The target is a YlxR domain-containing protein from the Terrabacteria group.

Target sequence: MPKKIPMRKCVATGEQLPKKELLRVVRTPEGTLAVDVTGRMNGHGAYLKKDVAVIEVAKKNNALAKALSQKIPDEFWDEIAKAMK

Starting minibinder: DEELFQFALDFYDNNEIEQIKTREERRRYIRKLKRALRVAREIRRELEGEEREDVDEVISYLERNVRILEMLQ

The two are predicted to dock like this:
């Protein structure tokens, strides 16, 4: 039987990818934003493809803000970019 | 089965236990989580490496939350 690989969707591009190819961003229960490099942080998560070009796509279509129901500060986008390198 | 597996992944990624407020809601979630756990365990058997570790984390989280919901009953 074919294996069922656990996939998540990049909120910016709609691509279904294995977790290791995605960066998880969370809104914590306290209401703060964090980059979740382990994939184990508590909170409401959204995934982005690990590709710095996707950051501009996500900014233009507002996908991360929509997924997290929160505005994304410019400094947080810098954290995301650093985590993708 | 695919829908239940996706439910397990979404529950791990996004769900907050406090959203489940009533006794009836907790019962419905307990039932669905247990069904999702069976599916996730079956899928886990066919996986190895990082993919298996991913599903193991999901299973552990679901198990913990089932216990919490059952205690709140």
């Amino acid at each position: 039987m074919p294996k069922k690989i656990p996939m998540r969707k990049c909120v910016a591009t709609g691509e279904q990818l294995p977790k290791k190819e995605l960066l998880r961003v969370v809104r914590t229960p306290e209401g703060t934003l964090a980059v979740d490099v382990t994939g184990r942080m508590n909170g409401h998560g959204a995934y982005l493809k690990k590709d710095v070009a996707v950051i501009e796509v996500a900014k233009k279509n507002n996908a991360l803000a929509k997924a997290l129901s929160q505005k994304i500060p410019d400094e947080f986008w810098d954290e995301i970019a650093k985590a993708m390198k | 089965d695919e829908e239940l597996f996706q439910f397990a992944l979404d529950f791990y990624d996004n769900n907050e236990i406090e959203q489940i407020k009533t006794r009836e809601e907790r019962r419905r979630y307990i039932r669905k989580l247990k069904r999702a756990l069976r599916v996730a365990r079956e899928i886990r058997r066919e996986l190895e490496g990082e993919e298996r570790e991913d599903v193991d984390e999901v299973i552990s989280y679901l198990e913990r939350n089932v216990r919490i919901l059952e205690m709140l009953q």

Every structure and every gain or loss in binding described here is computed, and none has been checked by experiment.

Step 1 makes the swap N65→S in the binder's third helix, where the asparagine has no lasting contact with the target. Binding is predicted to stay about the same. The serine makes no steady contact either, and a salt bridge from binder E50 to target K20 drops out at no evident cost. The starting design remains the parent, the best design so far and the base for the next swap.

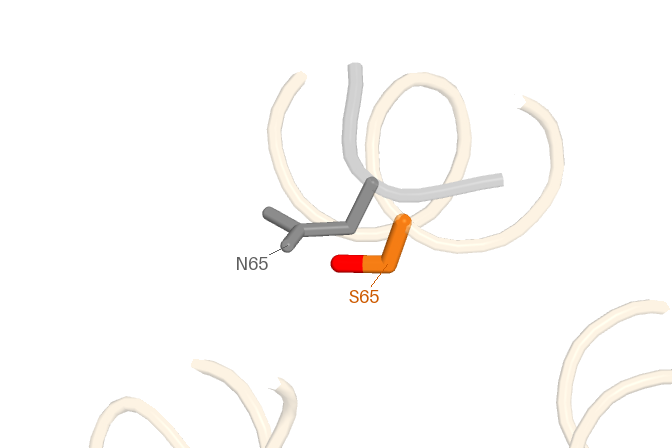
N65→S, with the old side chain gray and the new one orange; target residues, blue in close-ups, are too distant to be drawn here. The close-ups each come from a single predicted structure, whose polar contacts are dashed; the text counts only contacts that most of the models share.

Step 2 tries Y12→L in the first helix, replacing a tyrosine that hydrogen-bonds to the backbone of target G39. The swap is predicted to impair binding severely and is dropped. The variant cannot be placed reliably on the target. Leucine cannot make the tyrosine's hydrogen bond, but without a trustworthy structure the cause remains open.

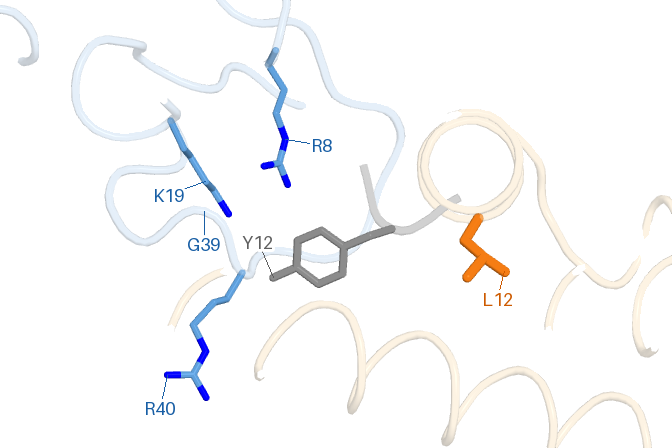
Y12→L laid onto the parent's pose, near target R8, K19, G39 and R40.

Step 3 is E57→D in the third helix, where the glutamate lies against target R40 and forms a salt bridge with it. This is predicted to improve binding, and D57 enters the parent. The aspartate keeps the salt bridge without the packing. Being one methylene shorter, it may hold its charge by the arginine with less flexibility to give up.

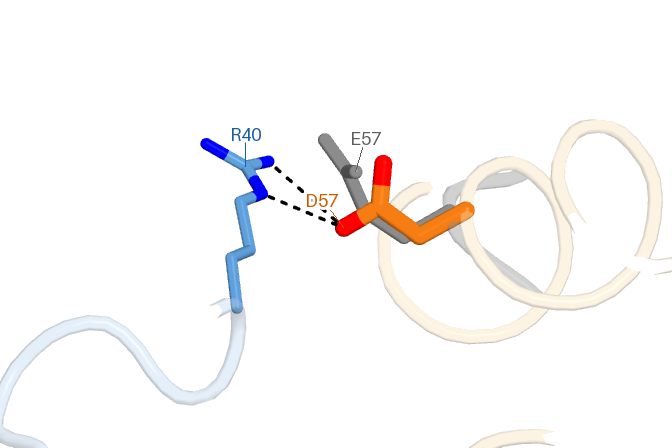
E57→D beside target R40.

Step 4 makes N14→Y at the end of the first helix, where the asparagine rests against target H44. Predicted binding is greatly impaired, so the parent stands. The tyrosine touches target H44 and G45, while the neighbouring binder residue N15 loses contact with target G43. The large ring may displace the loop that follows the helix.

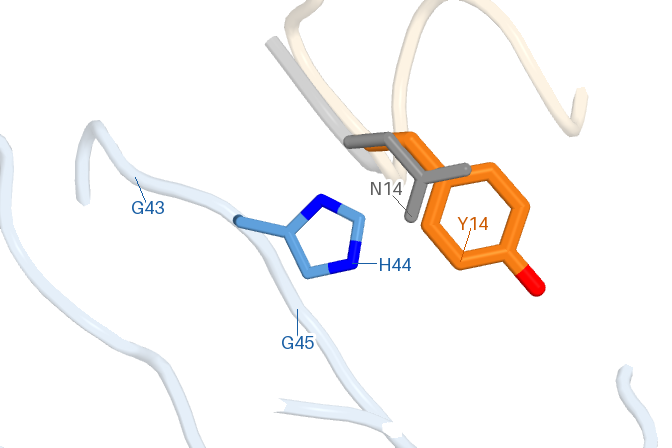
N14→Y with target G43, H44 and G45.

Step 5 combines E2→Y + F5→Q + E46→V + D57→Q. In the parent, E2 and D57 form salt bridges with target K4 and R40 respectively, F5 lies against target K4 and P6, and E46 meets target K3. The set is predicted to impair binding heavily and is discarded. No dependable bound structure emerges. Removing acids and a phenyl ring that face basic residues and a proline is a plausible cause, though no single swap can be blamed.

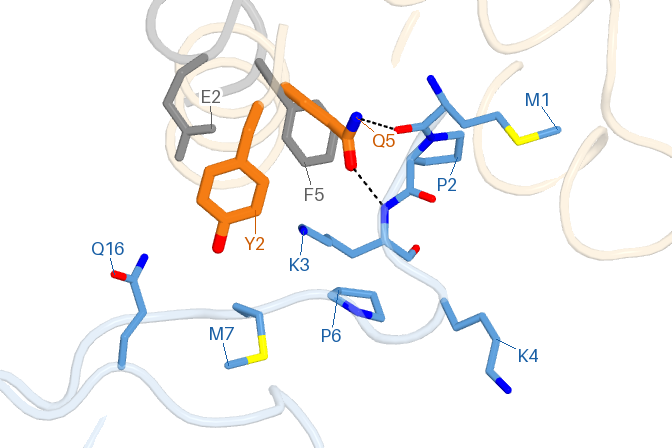
F5→Q and E2→Y by the target's N-terminal stretch, including K3, K4, P6 and M7.

Step 6 brings N14→V + L47→F + E50→G + V58→E. Binder N14 and L47 contact target H44 and I5 respectively, while E50 only grazes target K20 and V58 target R8. A large impairment of binding is predicted, and nothing is kept. The variant's position on the target is uncertain, so contacts offer no explanation. On general grounds, glycine could destabilize the third helix.

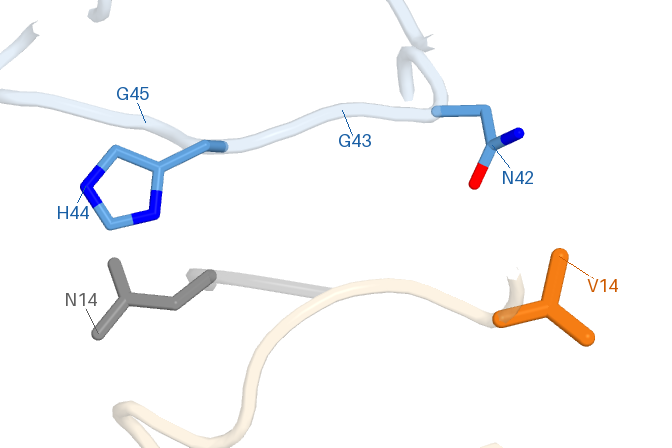
N14→V overlaid on the parent's pose, with target N42, G43, H44 and G45.

Step 7 pairs N14→Y + Y61→Q, changing the asparagine beside target H44 and a third-helix tyrosine with no stable target contact. The pair is predicted to impair binding sharply and is set aside. It yields no reliable complex. Since N14→Y was damaging alone, it is the likelier cause.

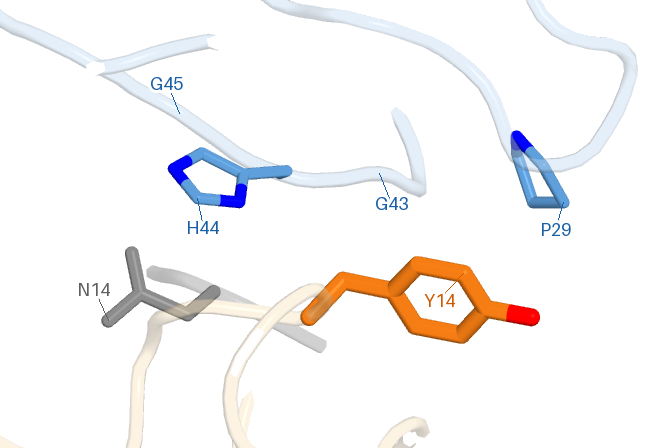
N14→Y among target P29, G43, H44 and G45.

Step 8 applies Y12→A + V55→I + D57→E + V58→T. Beforehand, Y12 bonds to the backbone of target G39, V55 sits on target P6, D57 pairs with target R40, and V58 brushes target R8. Together the swaps are predicted to impair binding greatly, leaving the parent unchanged. A12 and I55 hold no steady contacts, E57 bridges target K19 and R40, T58 still brushes target R8, and binder N15 leaves target G43. Undoing step 3 and losing a contact with the proline may both contribute, and the added salt bridge does not rescue the design.

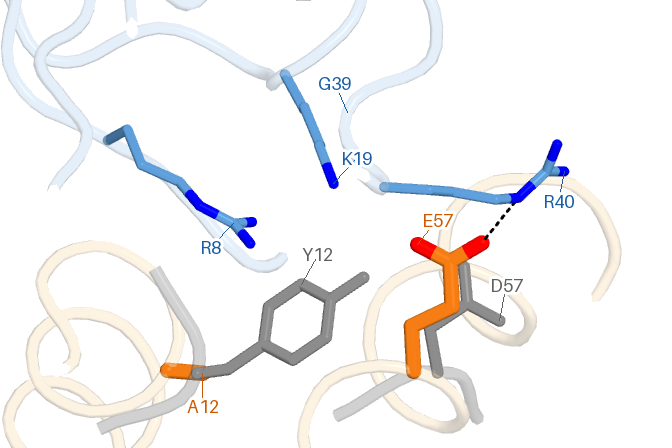
Y12→A and D57→E with target R8, K19, G39 and R40.

Step 9 applies Y12→V + Q19→R + E51→Y + Y61→Q. Y12 has its bond to target G39, and E51, early in the third helix, lies against target I5 and P6. Binder Q19, in a loop, and Y61 have no regular partner on the target. The combination is predicted to improve binding, and all four swaps pass into the parent.

Y51 keeps target I5 and P6 and also reaches P18, while binder D54 gains contact with target K19. V12 just skims target R24, Q61 skims target G39, and R19 makes no steady contact. An aromatic ring suits the nonpolar faces of prolines, so Y51 is a reasonable explanation, though it is not tested alone. The hydrogen bond from Y12 is dispensable in this setting, so its loss is a doubtful explanation for step 2.

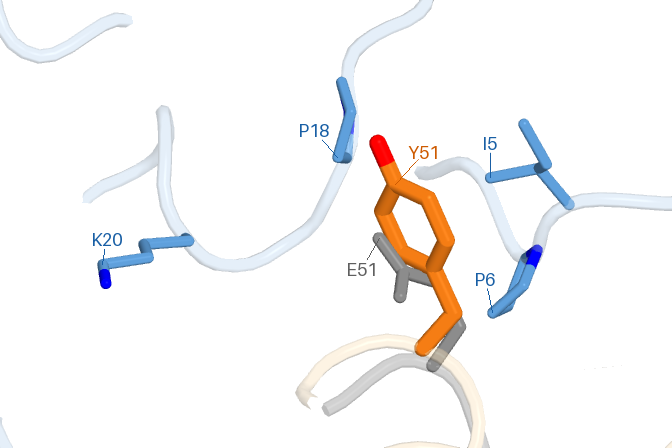
E51→Y with target I5, P6, P18 and K20.

Step 10 tries N14→H at the position facing target H44. Predicted binding is essentially unchanged, and the parent keeps its asparagine. The histidine rests on the same target residue. A compact polar ring seems to fit where the larger tyrosine does not.

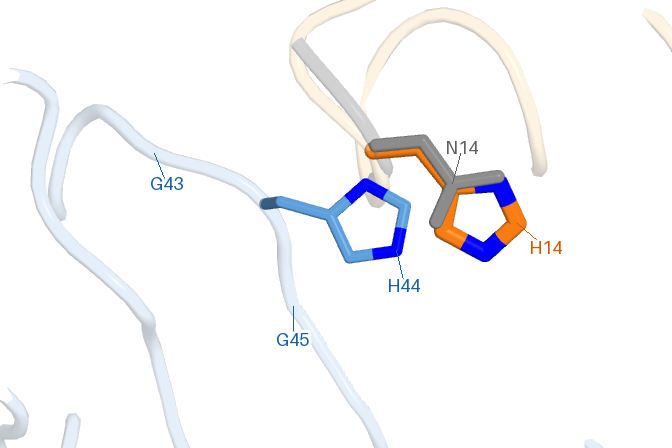
N14→H next to target G43, H44 and G45.

Step 11 groups N14→V + E18→Q + Y51→W + V55→F. N14 contacts target H44, and loop residue E18 lightly touches target P29. Y51 covers target I5, P6 and P18, with binder V55 sharing the contact on P6. These swaps are predicted to impair binding severely and are not carried forward. No convincing bound arrangement is found. Two larger side chains may crowd the proline, or the branched, nonpolar valine may suit position 14 poorly.

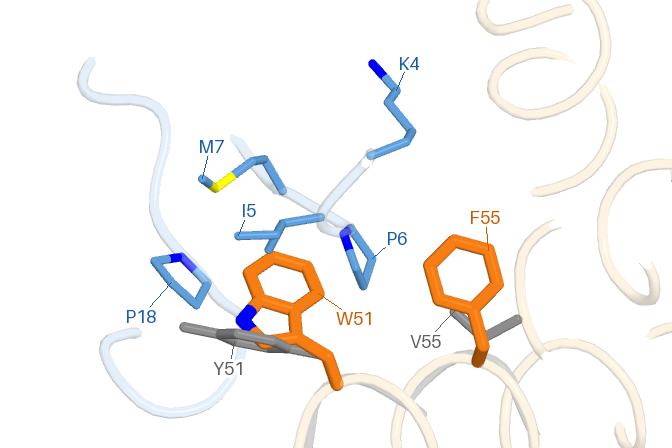
Y51→W and V55→F superimposed on the parent's pose, with target K4, I5, P6, M7 and P18.

Step 12 makes D54→Q in the third helix, where the aspartate touches target P6 and K19 and forms a salt bridge with target R8. This one swap is predicted to impair binding greatly, so D54 stays. Glutamine retains only the proline contact, and binder D13 loses its backbone hydrogen bond to target G45. New contacts from binder L9 to target R8 and from binder L47 to target I5 do not compensate. Both the lost charge and the longer side chain could be responsible.

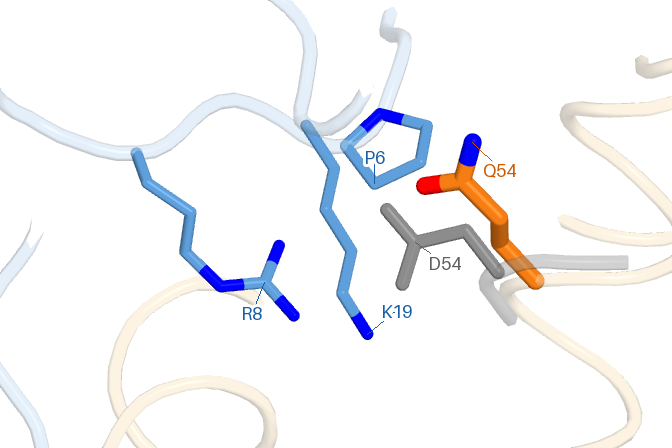
D54→Q with target P6, R8 and K19.

Step 13 is V12→I + E46→F, at positions in the first and second helices that only graze target R24 and K3 respectively. The prediction shows little change in binding, and neither swap is retained. I12 still grazes target R24, and F46 lightly touches target M1 and K3. The added nonpolar bulk probably buries too little surface to matter.

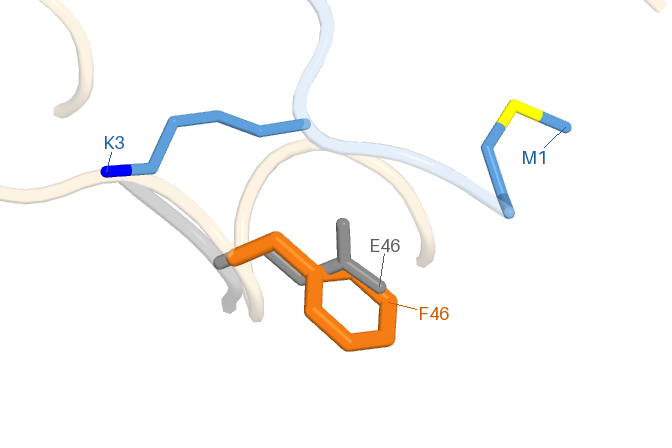
E46→F near target M1 and K3.

Step 14 makes N15→G + E18→N in the loop after the first helix. N15 lies against target G43, and E18 has a glancing contact with target P29. Binding is predicted to improve, and both swaps join the parent. G15 forms a backbone-to-backbone hydrogen bond with target G43, while N18 settles against target P29 and hydrogen-bonds to target N42. Glycine's conformational freedom may let the loop approach closely enough for the short amide to engage, although the two contributions cannot be separated.

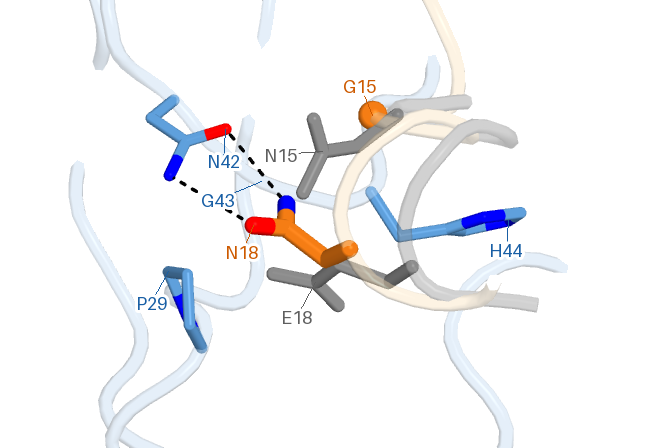
N15→G and E18→N with target P29, N42, G43 and H44.

Step 15 pairs G15→E + D54→W, replacing the glycine bonded to target G43 and the aspartate set among target P6, R8 and K19. The predicted effect is a severe impairment of binding, and the parent is retained. The variant has no reliable placement. Either restricting the loop's backbone or putting a bulky neutral ring beside the arginine could account for this.

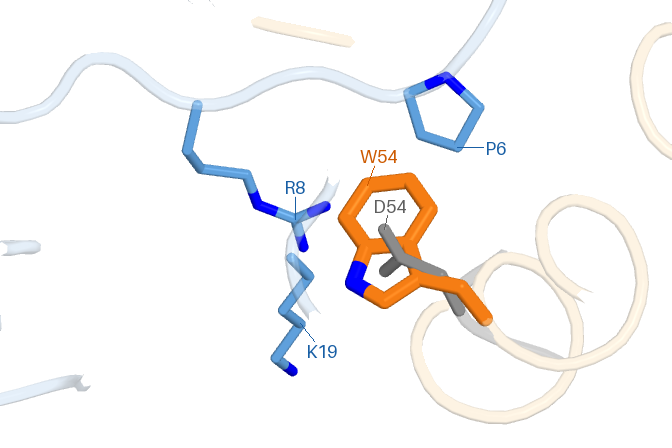
D54→W laid onto the parent's pose, beside target P6, R8 and K19.

Step 16 tries D54→E, lengthening the acid that pairs with target R8 and touches target P6 and K19. It is predicted to impair binding greatly and is rejected. Glutamate keeps these contacts, but binder N18 comes away from target P29 and binder Y51 from target P18. The extra methylene may shift the binder as a whole. Read with step 12, this suggests that position 54 needs aspartate's short reach, and that charge alone is not enough.

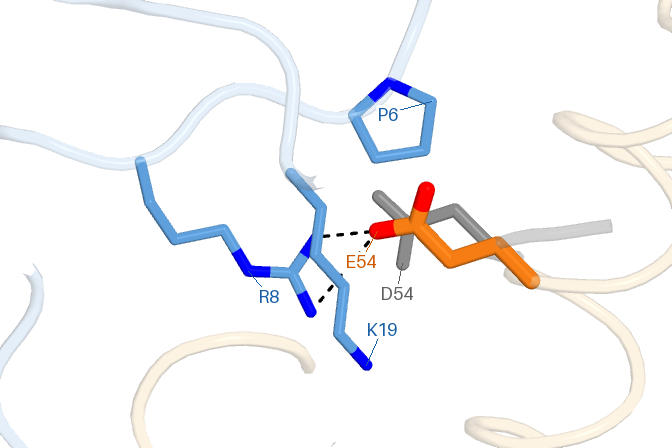
D54→E with target P6, R8 and K19.

Step 17 combines D1→N + E2→F + N18→H + E50→D. In this parent, D1 and E2 have no persistent target contacts, N18 engages target P29 and N42, and E50 lies along target K20 in a salt bridge. Modelled binding is heavily impaired, and the set is dropped. N1 stays free, F2 meets target K4, and D50 preserves the interactions with target K20. H18 keeps target P29 but lacks the bond to N42. Elsewhere, binder L9 gains target R8, while binder I43 and Y51 lose target K4 and P6 respectively. The missing hydrogen bond and disturbed packing are both possible causes.

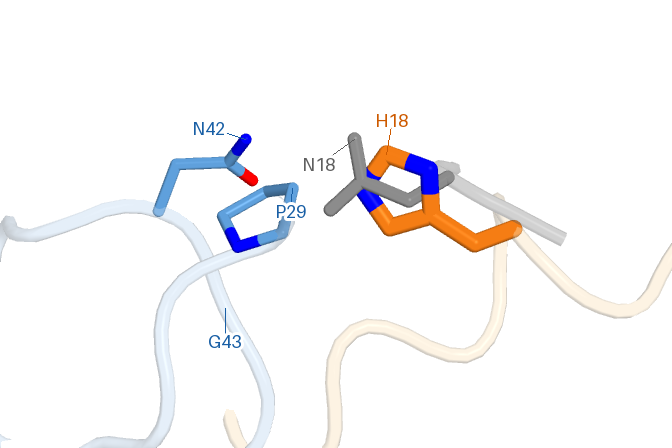
N18→H with target P29, N42 and G43.

Step 18 makes F5→I + D57→E, where F5 rests on target P6 and D57 pairs with target R40. The two are predicted to impair binding sharply and are not adopted. E57 keeps the salt bridge, but the new isoleucine has no steady contact. Binder Y51 and D54 also lose target P6, and binder N18 loses target P29. Packing around P6 appears to loosen, and reversing step 3 probably adds to the cost.

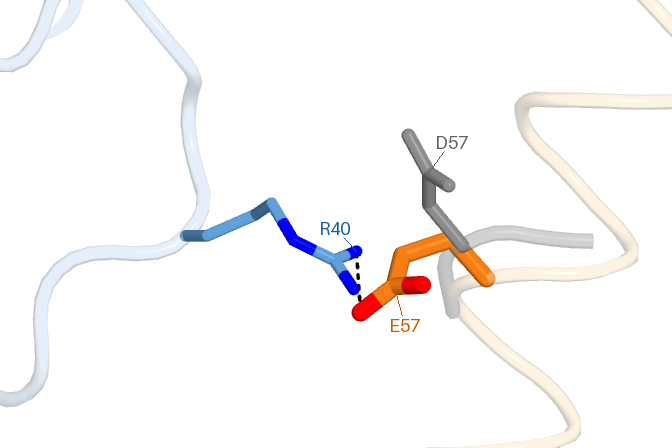
D57→E beside target R40.

The best design overall is the one from step 14, carrying Y12→V + N15→G + E18→N + Q19→R + E51→Y + E57→D + Y61→Q. Together these swaps are predicted to improve binding greatly over the start, and the interface is modelled with confidence.

Final sequence: DEELFQFALDFVDNGEINRIKTREERRRYIRKLKRALRVAREIRRELEGEYREDVDDVISQLERNVRILEMLQ

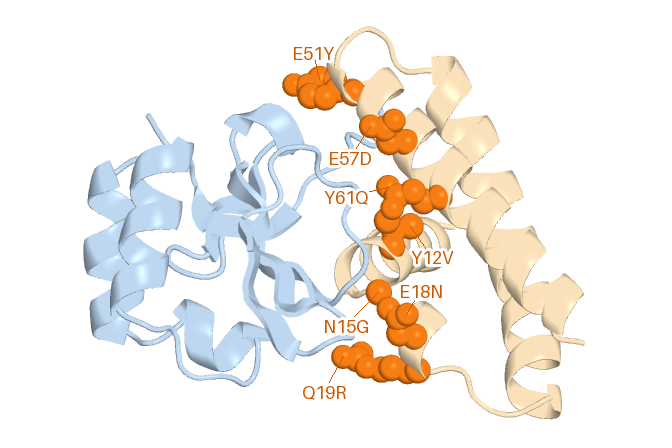
The final complex, with the target pale blue, the binder pale orange and side chains that differ from the start as orange spheres.

The predictions favor a binder that meets this target's arginines with short acids: D13 and D54 against target R8, and D57 against target R40. Aspartate outperforms glutamate at both 54 and 57, even though either can form the salt bridge. Binder D13, never varied, also hydrogen-bonds with target R24, G45 and Y47, and binder E50 pairs with target K20. Around target P6, the favored design gathers the nonpolar and aromatic side chains of F5, L9, L47, Y51 and V55, with Y51 extending to target I5 and P18 and binder I43 resting on target K4.

Facing target N42 to H44, the predictions favor asparagine or histidine at binder position 14, and glycine at 15 together with asparagine at 18. Binder R19 hydrogen-bonds to target H44 in the final model but sits near the like charge of target R27, so its value is uncertain. The changes to avoid are a longer side chain at binder position 54, whether acidic or neutral, tyrosine at 14, and leucine at 12, although valine and isoleucine are tolerated there in later designs. Replacements of F5 or V55 appear only in combinations that fare badly, so the cautious choice is to keep both against target P6.